# A three-helix minibinder on a bacterial STAS domain

The target is a bacterial STAS domain-containing protein, and the starting design is a 69-residue minibinder.

Target sequence: MEIKTSDYRVWYDPENSTVFCSGYLRLDGAEEYQPIMDLLINAINDQPAITVNLRELEFLNSSGISMLSMFVIKVRQNGKIQLIFEGSSKILWQTKSLKNLQRLMPSIKLDFA

Starting design: DHEELLDKIIDLFFELMSGPKIDEKLLKKLTKLMNEFLKAVKEDDDDDDDDVFILPAIMQYLKEYMKKN

A model of the two together, with the target as the first chain:
């Protein structure tokens, strides 16, 4: 499963149970983010753990942060899934935004490089 | 401050979702807290941060849940 444009790429690696996001995500509203949400949700169905790698995601707009928040709520309500975010300490939006996601689901692991 | 209020909203939201039916008293309380949070964010000009983006996610989740039930 892959979503690729000139601005961004989102794809699932089943061997490592990892969704990779790269580039610049600035879609307009929840409806435009729905294909990405669908990809993330489909990755849950396969595994007891899921990793979301954001180390190449230079920009995520406010609608994207809300979409990630919704994904975290859905993972928590599923109840048996370990969620890991792999981020970059060099990308300013990630440190604060990903820590806020732990408020929704305290068991989230954050791995910054 | 609004960070404590956000934590209460999150706790109440998951309490609401833990029951077999939507408790109307809890829903009313949650709605009041969300309104107070939005007022507190407006008064705090220093903090236009990611905190507010949790509320749209909670609202959308409730909307989808109510549609299924």
């Amino acid at each position: 499963m892959e979503i690729k444009t000139s601005d961004y790429r989102v794809w699932y690696d089943p061997e490592n149970s990892t969704v990779f996001c790269s580039g610049y995500l600035r879609l307009d509203g929840a409806e435009e983010y729905q294909p990405i949400m669908d990809l993330l949700i489909n990755a849950i169905n396969d595994q007891p753990a899921i990793t979301v790698n954001l180390r190449e995601l230079e920009f995520l707009n406010s609608s994207g942060i809300s979409m990630l928040s919704m994904f975290v709520i859905k993972v928590r309500q599923n109840g048996k899934i370990q969620l890991i975010f792999e981020g970059s300490s060099k990308i300013l939006w990630q440190t604060k935004s990903l820590k806020n996601l732990q408020r929704l689901m305290p068991s989230i692991k954050l791995d910054f490089a | 401050d609004h960070e404590e209020l956000l934590d209460k909203i999150i706790d109440l939201f998951f309490e609401l979702m833990s029951g077999p039916k939507i408790d109307e008293k809890l829903l009313k309380k949650l709605t009041k807290l969300m309104n107070e949070f939005l007022k507190a964010v407006k008064e705090d000009d220093d903090d236009d941060d990611d905190d507010v983006f949790i509320l749209p996610a909670i609202m959308q989740y409730l909307k989808e849940y109510m549609k299924k039930n």

Every structure here is computed, and every effect on binding is judged by a computer model rather than measured.

The binder lays helices 1 and 3 against a helical face of the target. From helix 1, Leu6 and Ile10 rest on target Arg103, which also forms a salt bridge with binder Asp7, while binder Phe13 and Phe14 meet target Ile73. Helix 3 runs from binder Asp49, paired with target Lys96, past target Leu104 and Met70 to binder Glu64, paired with target Lys74. This design is the first lead, and each round tests swaps in the current lead.

## Round 1: Y61K

Binder Tyr61, in helix 3, lies against target Met70, Ile73, Lys74 and Gln77. With Y61K, predicted affinity is far lower than that of the starting design.

Lysine keeps only Ile73, and the binder's salt bridges to target Lys96 and Lys74 disappear. A thin, flexible chain probably cannot cover the surface that the ring does, and its positive charge may sit badly beside Lys74.

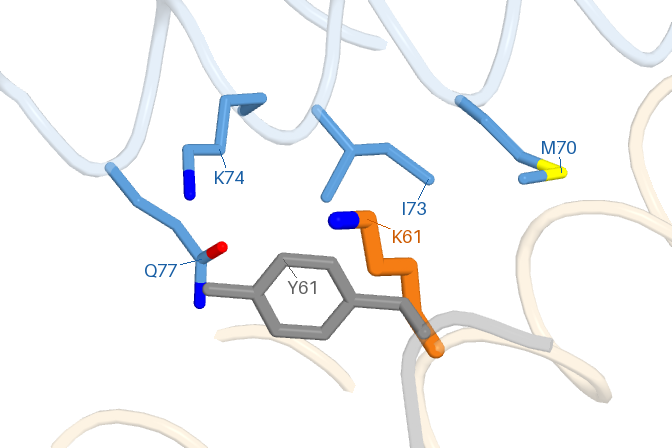
Y61K near target Met70, Ile73, Lys74 and Gln77, with the old side chain gray, the new one orange and target residues blue. Throughout, dashed lines are the polar contacts of just the one model drawn; the text follows the consensus of the predictions, so the two can differ.

## Round 2: Y61H

The same binder tyrosine, spanning target Met70 to Gln77, gives way to a smaller ring. When Y61H goes in, modelled affinity falls sharply.

Histidine touches target Ile73 and hydrogen-bonds to Gln77, but loses Met70 and Lys74. The new bond apparently cannot make up for the lost packing.

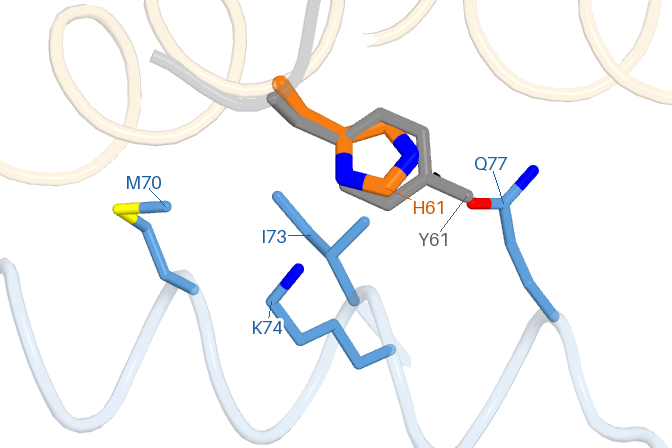
Y61H beside target Met70, Ile73, Lys74 and Gln77.

## Round 3: M17V

Binder Met17, in helix 1, only grazes target Gln77. Modelled in complex with the target, the M17V variant is a stronger binder, and it becomes the current lead.

Valine grazes Gln77 too, so the contacts do not explain the gain.

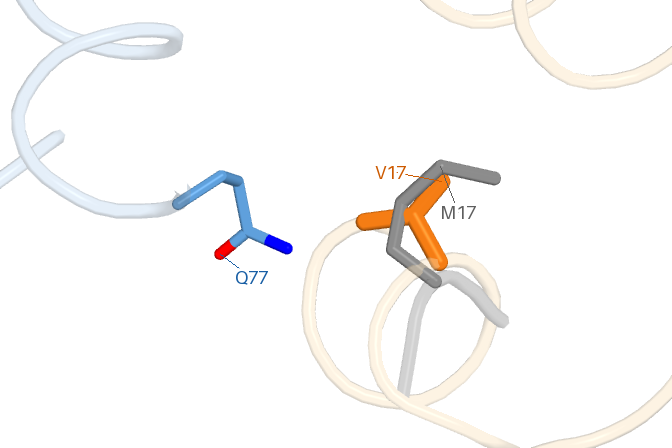
M17V next to target Gln77.

## Round 4: F14L+I58T+Q60M

Binder Phe14 nestles among target Ile73, Arg76, Gln77 and Leu104. In helix 3, Ile58 brushes target Ile73 and Leu104, and Gln60 leans on target Met70. With these swaps, predicted binding drops steeply, and the lead stands.

The model finds no reliable placement for the variant. Shrinking two hydrophobic side chains around Ile73 and Leu104 may be responsible, but the swaps cannot be separated.

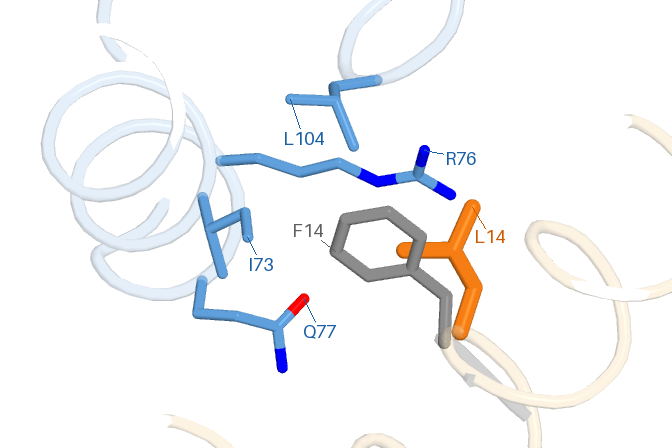
F14L, laid onto the earlier design's pose, with target Ile73, Arg76, Gln77 and Leu104.

## Round 5: S18A

Binder Ser18, in helix 1, makes glancing contact with target Gln77. S18A is predicted to leave affinity about the same, and it is not carried forward.

Alanine has no consistent partner on the target, which suggests that the serine hydroxyl contributes little.

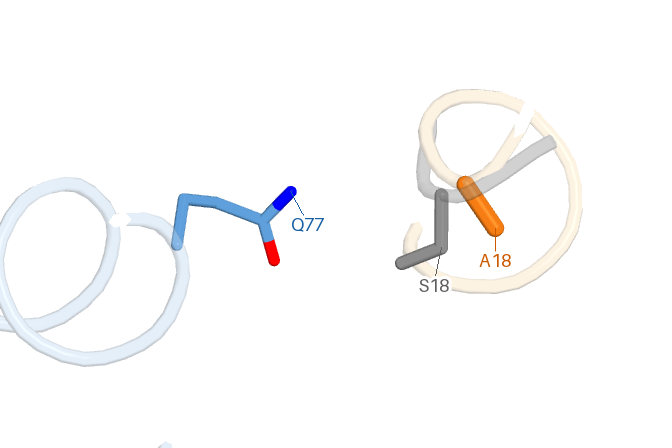
S18A near target Gln77.

## Round 6: Y61I

A branched hydrophobe replaces the binder tyrosine that covers target Met70, Ile73, Lys74 and Gln77. Predicted binding suffers badly with Y61I.

Isoleucine retains Ile73 and Lys74 only, and binder Phe14 slips away from target Gln77 and Leu104. Since lysine, histidine and isoleucine all fall short, the site probably needs the reach and breadth of a large ring.

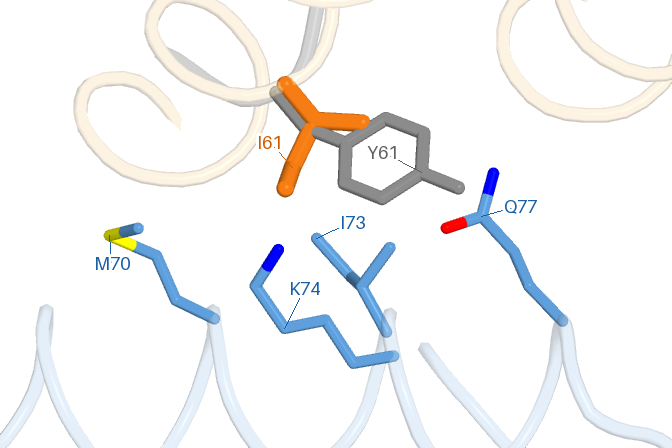
Y61I with target Met70, Ile73, Lys74 and Gln77.

## Round 7: F14Q+D48N+D51T

Besides Phe14, in its niche between target Ile73 and Leu104, this round changes binder Asp48 in the loop and Asp51 in helix 3, which skim target Lys96 and Asn100 respectively. The variant's computed affinity is far below the current lead's.

Binder Gln14 holds only target Arg76, Asn48 has no lasting contact, and Thr51 still skims Asn100. Lost aromatic packing is a likely cause, though removing two negative charges near a basic surface may also matter.

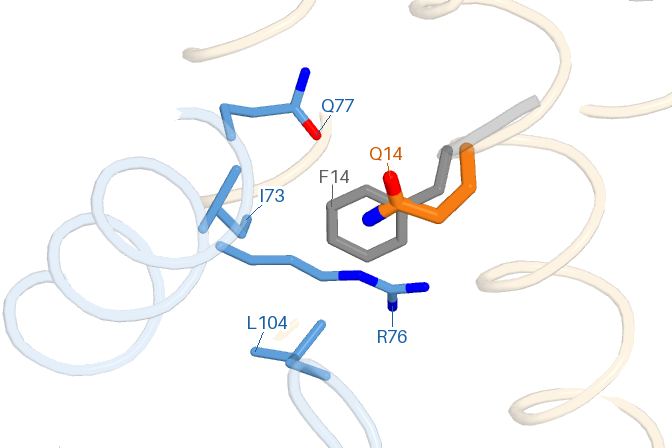
F14Q among target Ile73, Arg76, Gln77 and Leu104.

## Round 8: I10Q+A57R+I58K

Binder Ile10 rests on target Arg103 and Leu104, Ala57 fits against target Ser69 and Met70, and Ile58 lies at the edge of target Ile73 and Leu104. When these swaps go in, predicted affinity plunges.

No dependable pose emerges. Together they plausibly force long polar or charged groups into a close, largely hydrophobic interface.

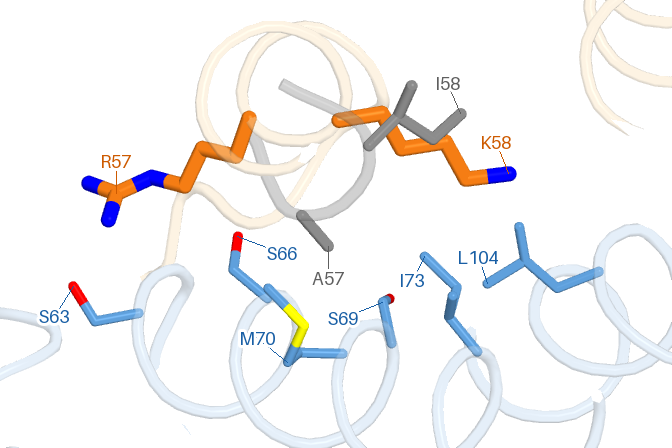
I58K and A57R, laid onto the earlier design's pose, with target Ser66, Ser69, Met70, Ile73 and Leu104.

## Round 9: F14L+V17T+I54V

Binder Phe14 reaches from target Ile73 to Leu104, Val17 grazes target Gln77, and Ile54 in helix 3 sits on target Asn100 and Leu104. In the modelled complex, this variant is a much weaker binder.

Binder Leu14 touches only target Arg76, and Val54 loses Asn100. Binder Thr17 gains a hydrogen bond to Arg76, which seemingly cannot offset the thinner packing.

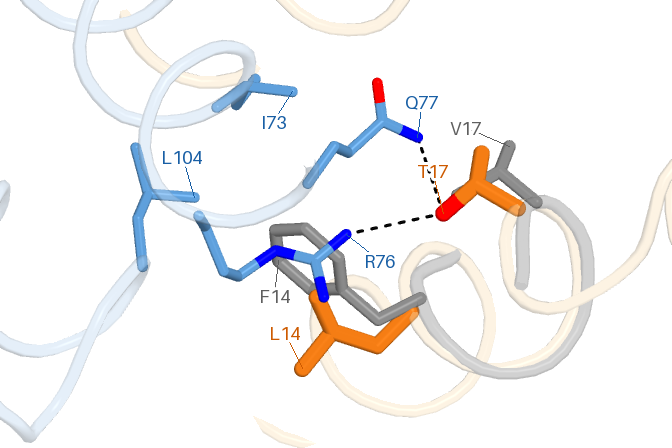
F14L and V17T beside target Ile73, Arg76, Gln77 and Leu104.

## Round 10: E3S+F14Y+Y61K

Binder Glu3, in helix 1, has a backbone hydrogen bond with target Arg103, while binder Phe14 and Tyr61 share target Ile73 and Gln77. With all three replaced, computed binding goes down heavily.

Binder Ser3 preserves the backbone bond. Binder Tyr14 hydrogen-bonds to the backbone of target Leu104 but leaves Ile73 and Gln77, and Lys61 holds only target Met70 and Ile73. Y61K is very costly alone, so this result says little about its companions.

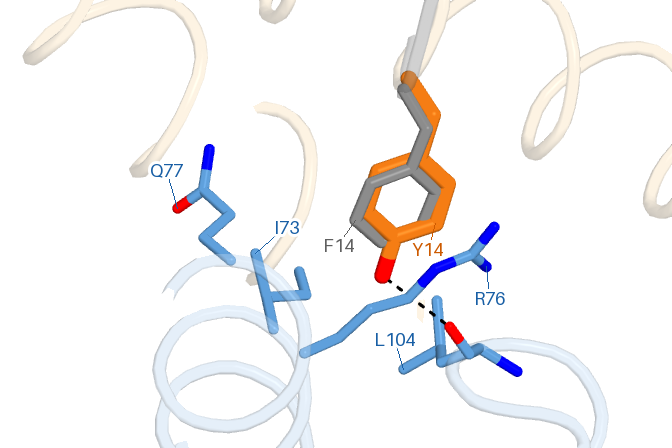
F14Y with target Ile73, Arg76, Gln77 and Leu104.

## Round 11: E3D+I54T+A57L

Binder Glu3 meets target Arg103, Ile54 covers target Asn100 and Leu104, and Ala57 faces target Ser69 and Met70. This combination is predicted to reduce affinity greatly.

Binder Asp3 and Asp11 gain salt bridges to target Arg103 and Arg76 respectively. However, binder Thr54 loses Asn100, Phe14 loses Leu104, and Phe53 parts from target Ser62 and Ser66. Leu57 keeps alanine's partners, but its bulk may wedge helix 3 outward.

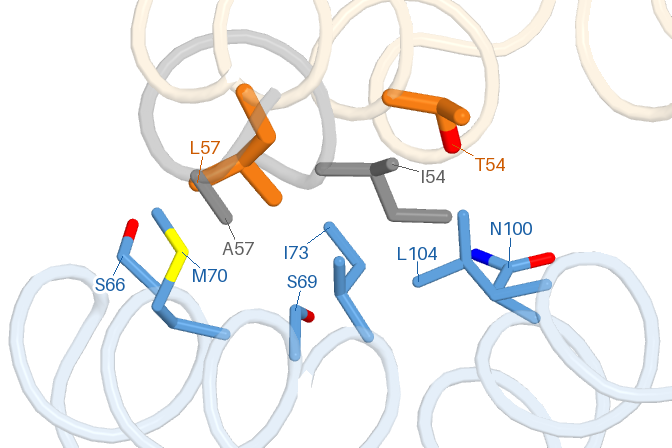
A57L and I54T with target Ser66, Ser69, Met70, Ile73, Asn100 and Leu104.

## Round 12: L6E+F13L+Y61I

In the current lead, binder Leu6 only brushes target Arg103, while Phe13 and Tyr61 both press on target Ile73. Predicted binding suffers severely with these swaps.

The variant cannot be placed with confidence. Y61I is already damaging alone, and removing another ring from Ile73 may compound the loss.

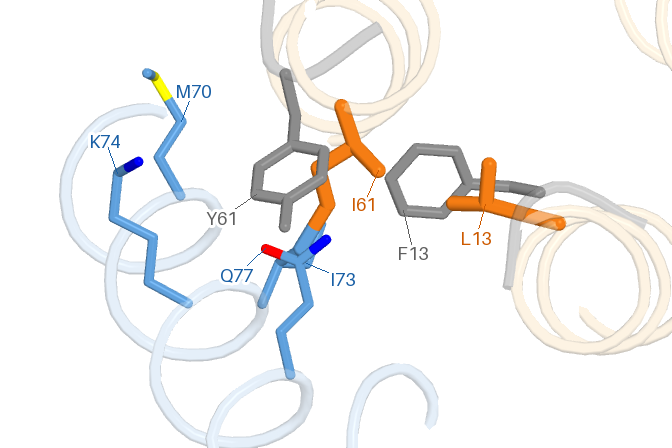
Y61I and F13L near target Met70, Ile73, Lys74 and Gln77.

## Round 13: I54D

Binder Ile54, lying on target Asn100 and Leu104, is now changed alone. The I54D variant's predicted affinity is far lower than the current lead's.

The model settles on no convincing pose. Burying a carboxylate against leucine would strip away its water without supplying a charged partner, which probably explains the loss.

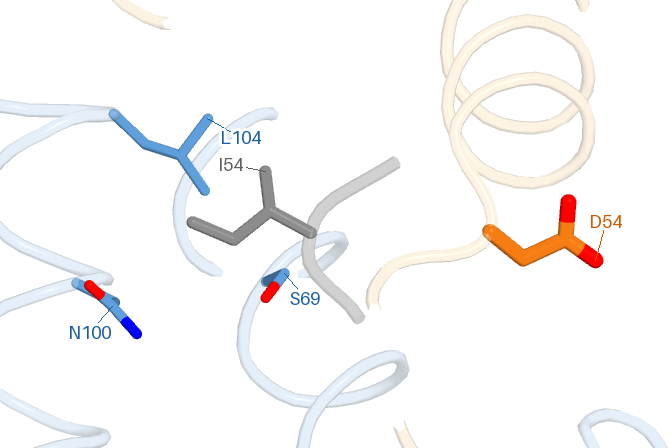
I54D, laid onto the earlier design's pose, with target Ser69, Asn100 and Leu104.

## Round 14: E3S+D47P+A57G

Binder Glu3 bonds through the backbone with target Arg103, loop residue Asp47 has no regular target contact, and Ala57 abuts target Ser69 and Met70. When these swaps go in, predicted affinity rises, and the variant becomes the current lead.

Binder Ser3 adds a hydrogen bond to Arg103, Pro47 stays clear of the target, and Gly57 touches it only lightly. Elsewhere, binder Leu6 settles on Arg103, Asp51 forms a salt bridge with it, and Ile58 packs against target Ile73. Glycine may let helix 3 sit closer, and proline may stiffen the loop, but no swap can be credited individually.

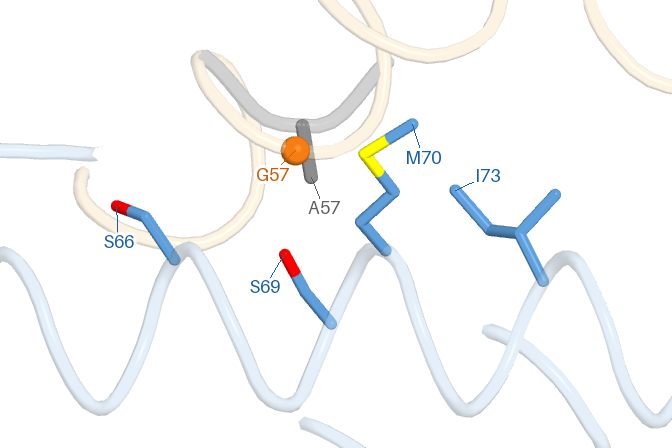
A57G facing target Ser66, Ser69, Met70 and Ile73.

## Round 15: F14Y+F53A+L55M

Binder Phe14 still contacts target Ile73, Arg76, Gln77 and Leu104. In helix 3, Phe53 lies on target Ser62 and Ile65, with a backbone hydrogen bond to Ser66, while Leu55 has no steady partner. Modelled with the target, the variant binds about as well as the current lead, which stays.

Binder Tyr14 keeps the ring's contacts and bonds to the Leu104 backbone. Binder Ala53 loses Ser62, and Met55 remains uninvolved. Binder Asp50 and Asp51 gain hydrogen bonds with target Asn100, but Ile58 leaves Ile73, so gains and losses may cancel.

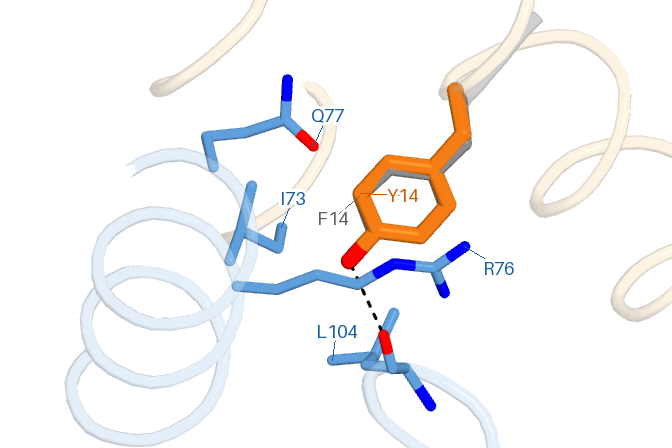
F14Y amid target Ile73, Arg76, Gln77 and Leu104.

## Round 16: F14L+D50E+I54V

Binder Asp50, early in helix 3, hydrogen-bonds to target Ser97 and Asn100, while Phe14 and Ile54 both contact target Leu104. With these swaps, predicted binding goes down markedly.

Binder Glu50 keeps Ser97 and touches target Lys96, but loses Asn100. As in round 9, Leu14 holds only target Arg76 and Val54 only Leu104, making that shared pair the likelier cause.

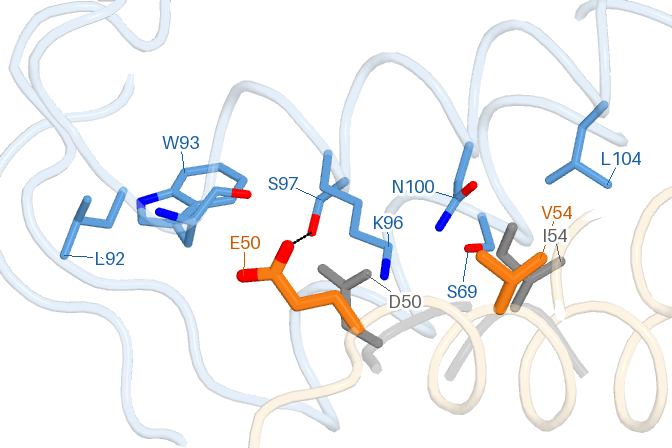
D50E and I54V with target Lys96, Ser97, Asn100 and Leu104.

## Round 17: F14Y+F53A+P56A

Binder Phe14, between target Ile73 and Leu104, and Phe53, on target Ser62 and Ile65, change along with Pro56, a helix 3 residue that grazes target Ser66. The combination is predicted to enhance affinity, and it becomes the current lead.

Binder Tyr14 again bonds to the Leu104 backbone, Ala53 keeps its predecessor's partners, and Ala56 still grazes Ser66. Binder Asp48 and Asp50 gain salt bridges to target Lys96, although Ile58 leaves target Ile73 and Tyr61 leaves Gln77. The comparison with round 15 hints that removing a proline helps the helix, but that variant also carries L55M, so the attribution is uncertain.

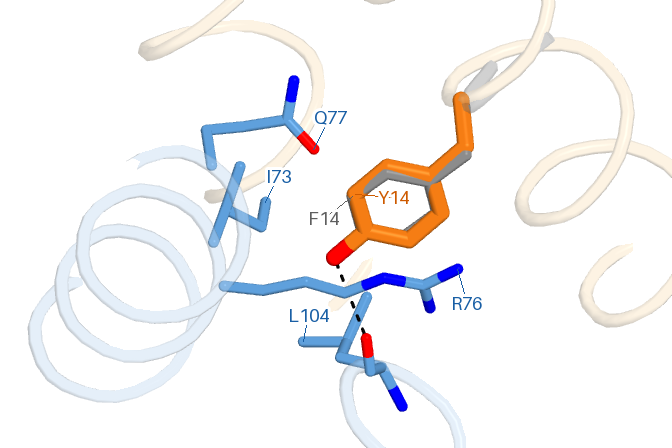
F14Y against target Ile73, Arg76, Gln77 and Leu104.

## The final design and what the target wants

The round 17 variant is the best overall, carrying E3S+F14Y+M17V+D47P+F53A+P56A+A57G. Its interface is modelled with confidence, and it is predicted to bind far better than the starting design.

Final design: DHSELLDKIIDLFYELVSGPKIDEKLLKKLTKLMNEFLKAVKEDDDPDDDDVAILAGIMQYLKEYMKKN

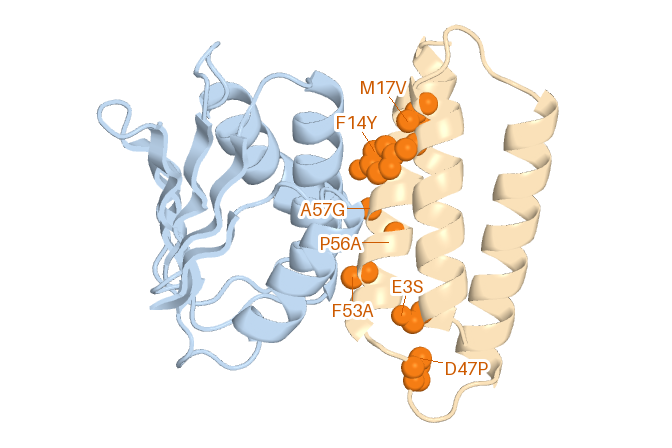
The whole final complex, with the target pale blue, the binder pale orange and side chains that differ from the start as orange spheres.

The predictions favor broad hydrophobic coverage of target Met70, Ile73 and Leu104. The firmest evidence, from single swaps, supports tyrosine at binder position 61 and a hydrophobic residue such as isoleucine at 54. Combined swaps point to phenylalanine or tyrosine at 14, with binder Ile10, Phe13 and Ile58 completing the patch. They also suggest glycine or alanine at 57, where the target lies close, and show that alanine can serve at 53 and 56. At the edge, valine is preferred to methionine at 17.

Around this core, the favored design pairs acids with the target's basic residues: binder Asp7 and Asp51 with Arg103, Asp48 and Asp50 with Lys96, and Glu64 with Lys74.

The predictions argue against giving up the large rings at 14 and 61, burying charge at 54, or crowding 57. In these models, extra hydrogen bonds and salt bridges do not rescue a design that loses its central packing.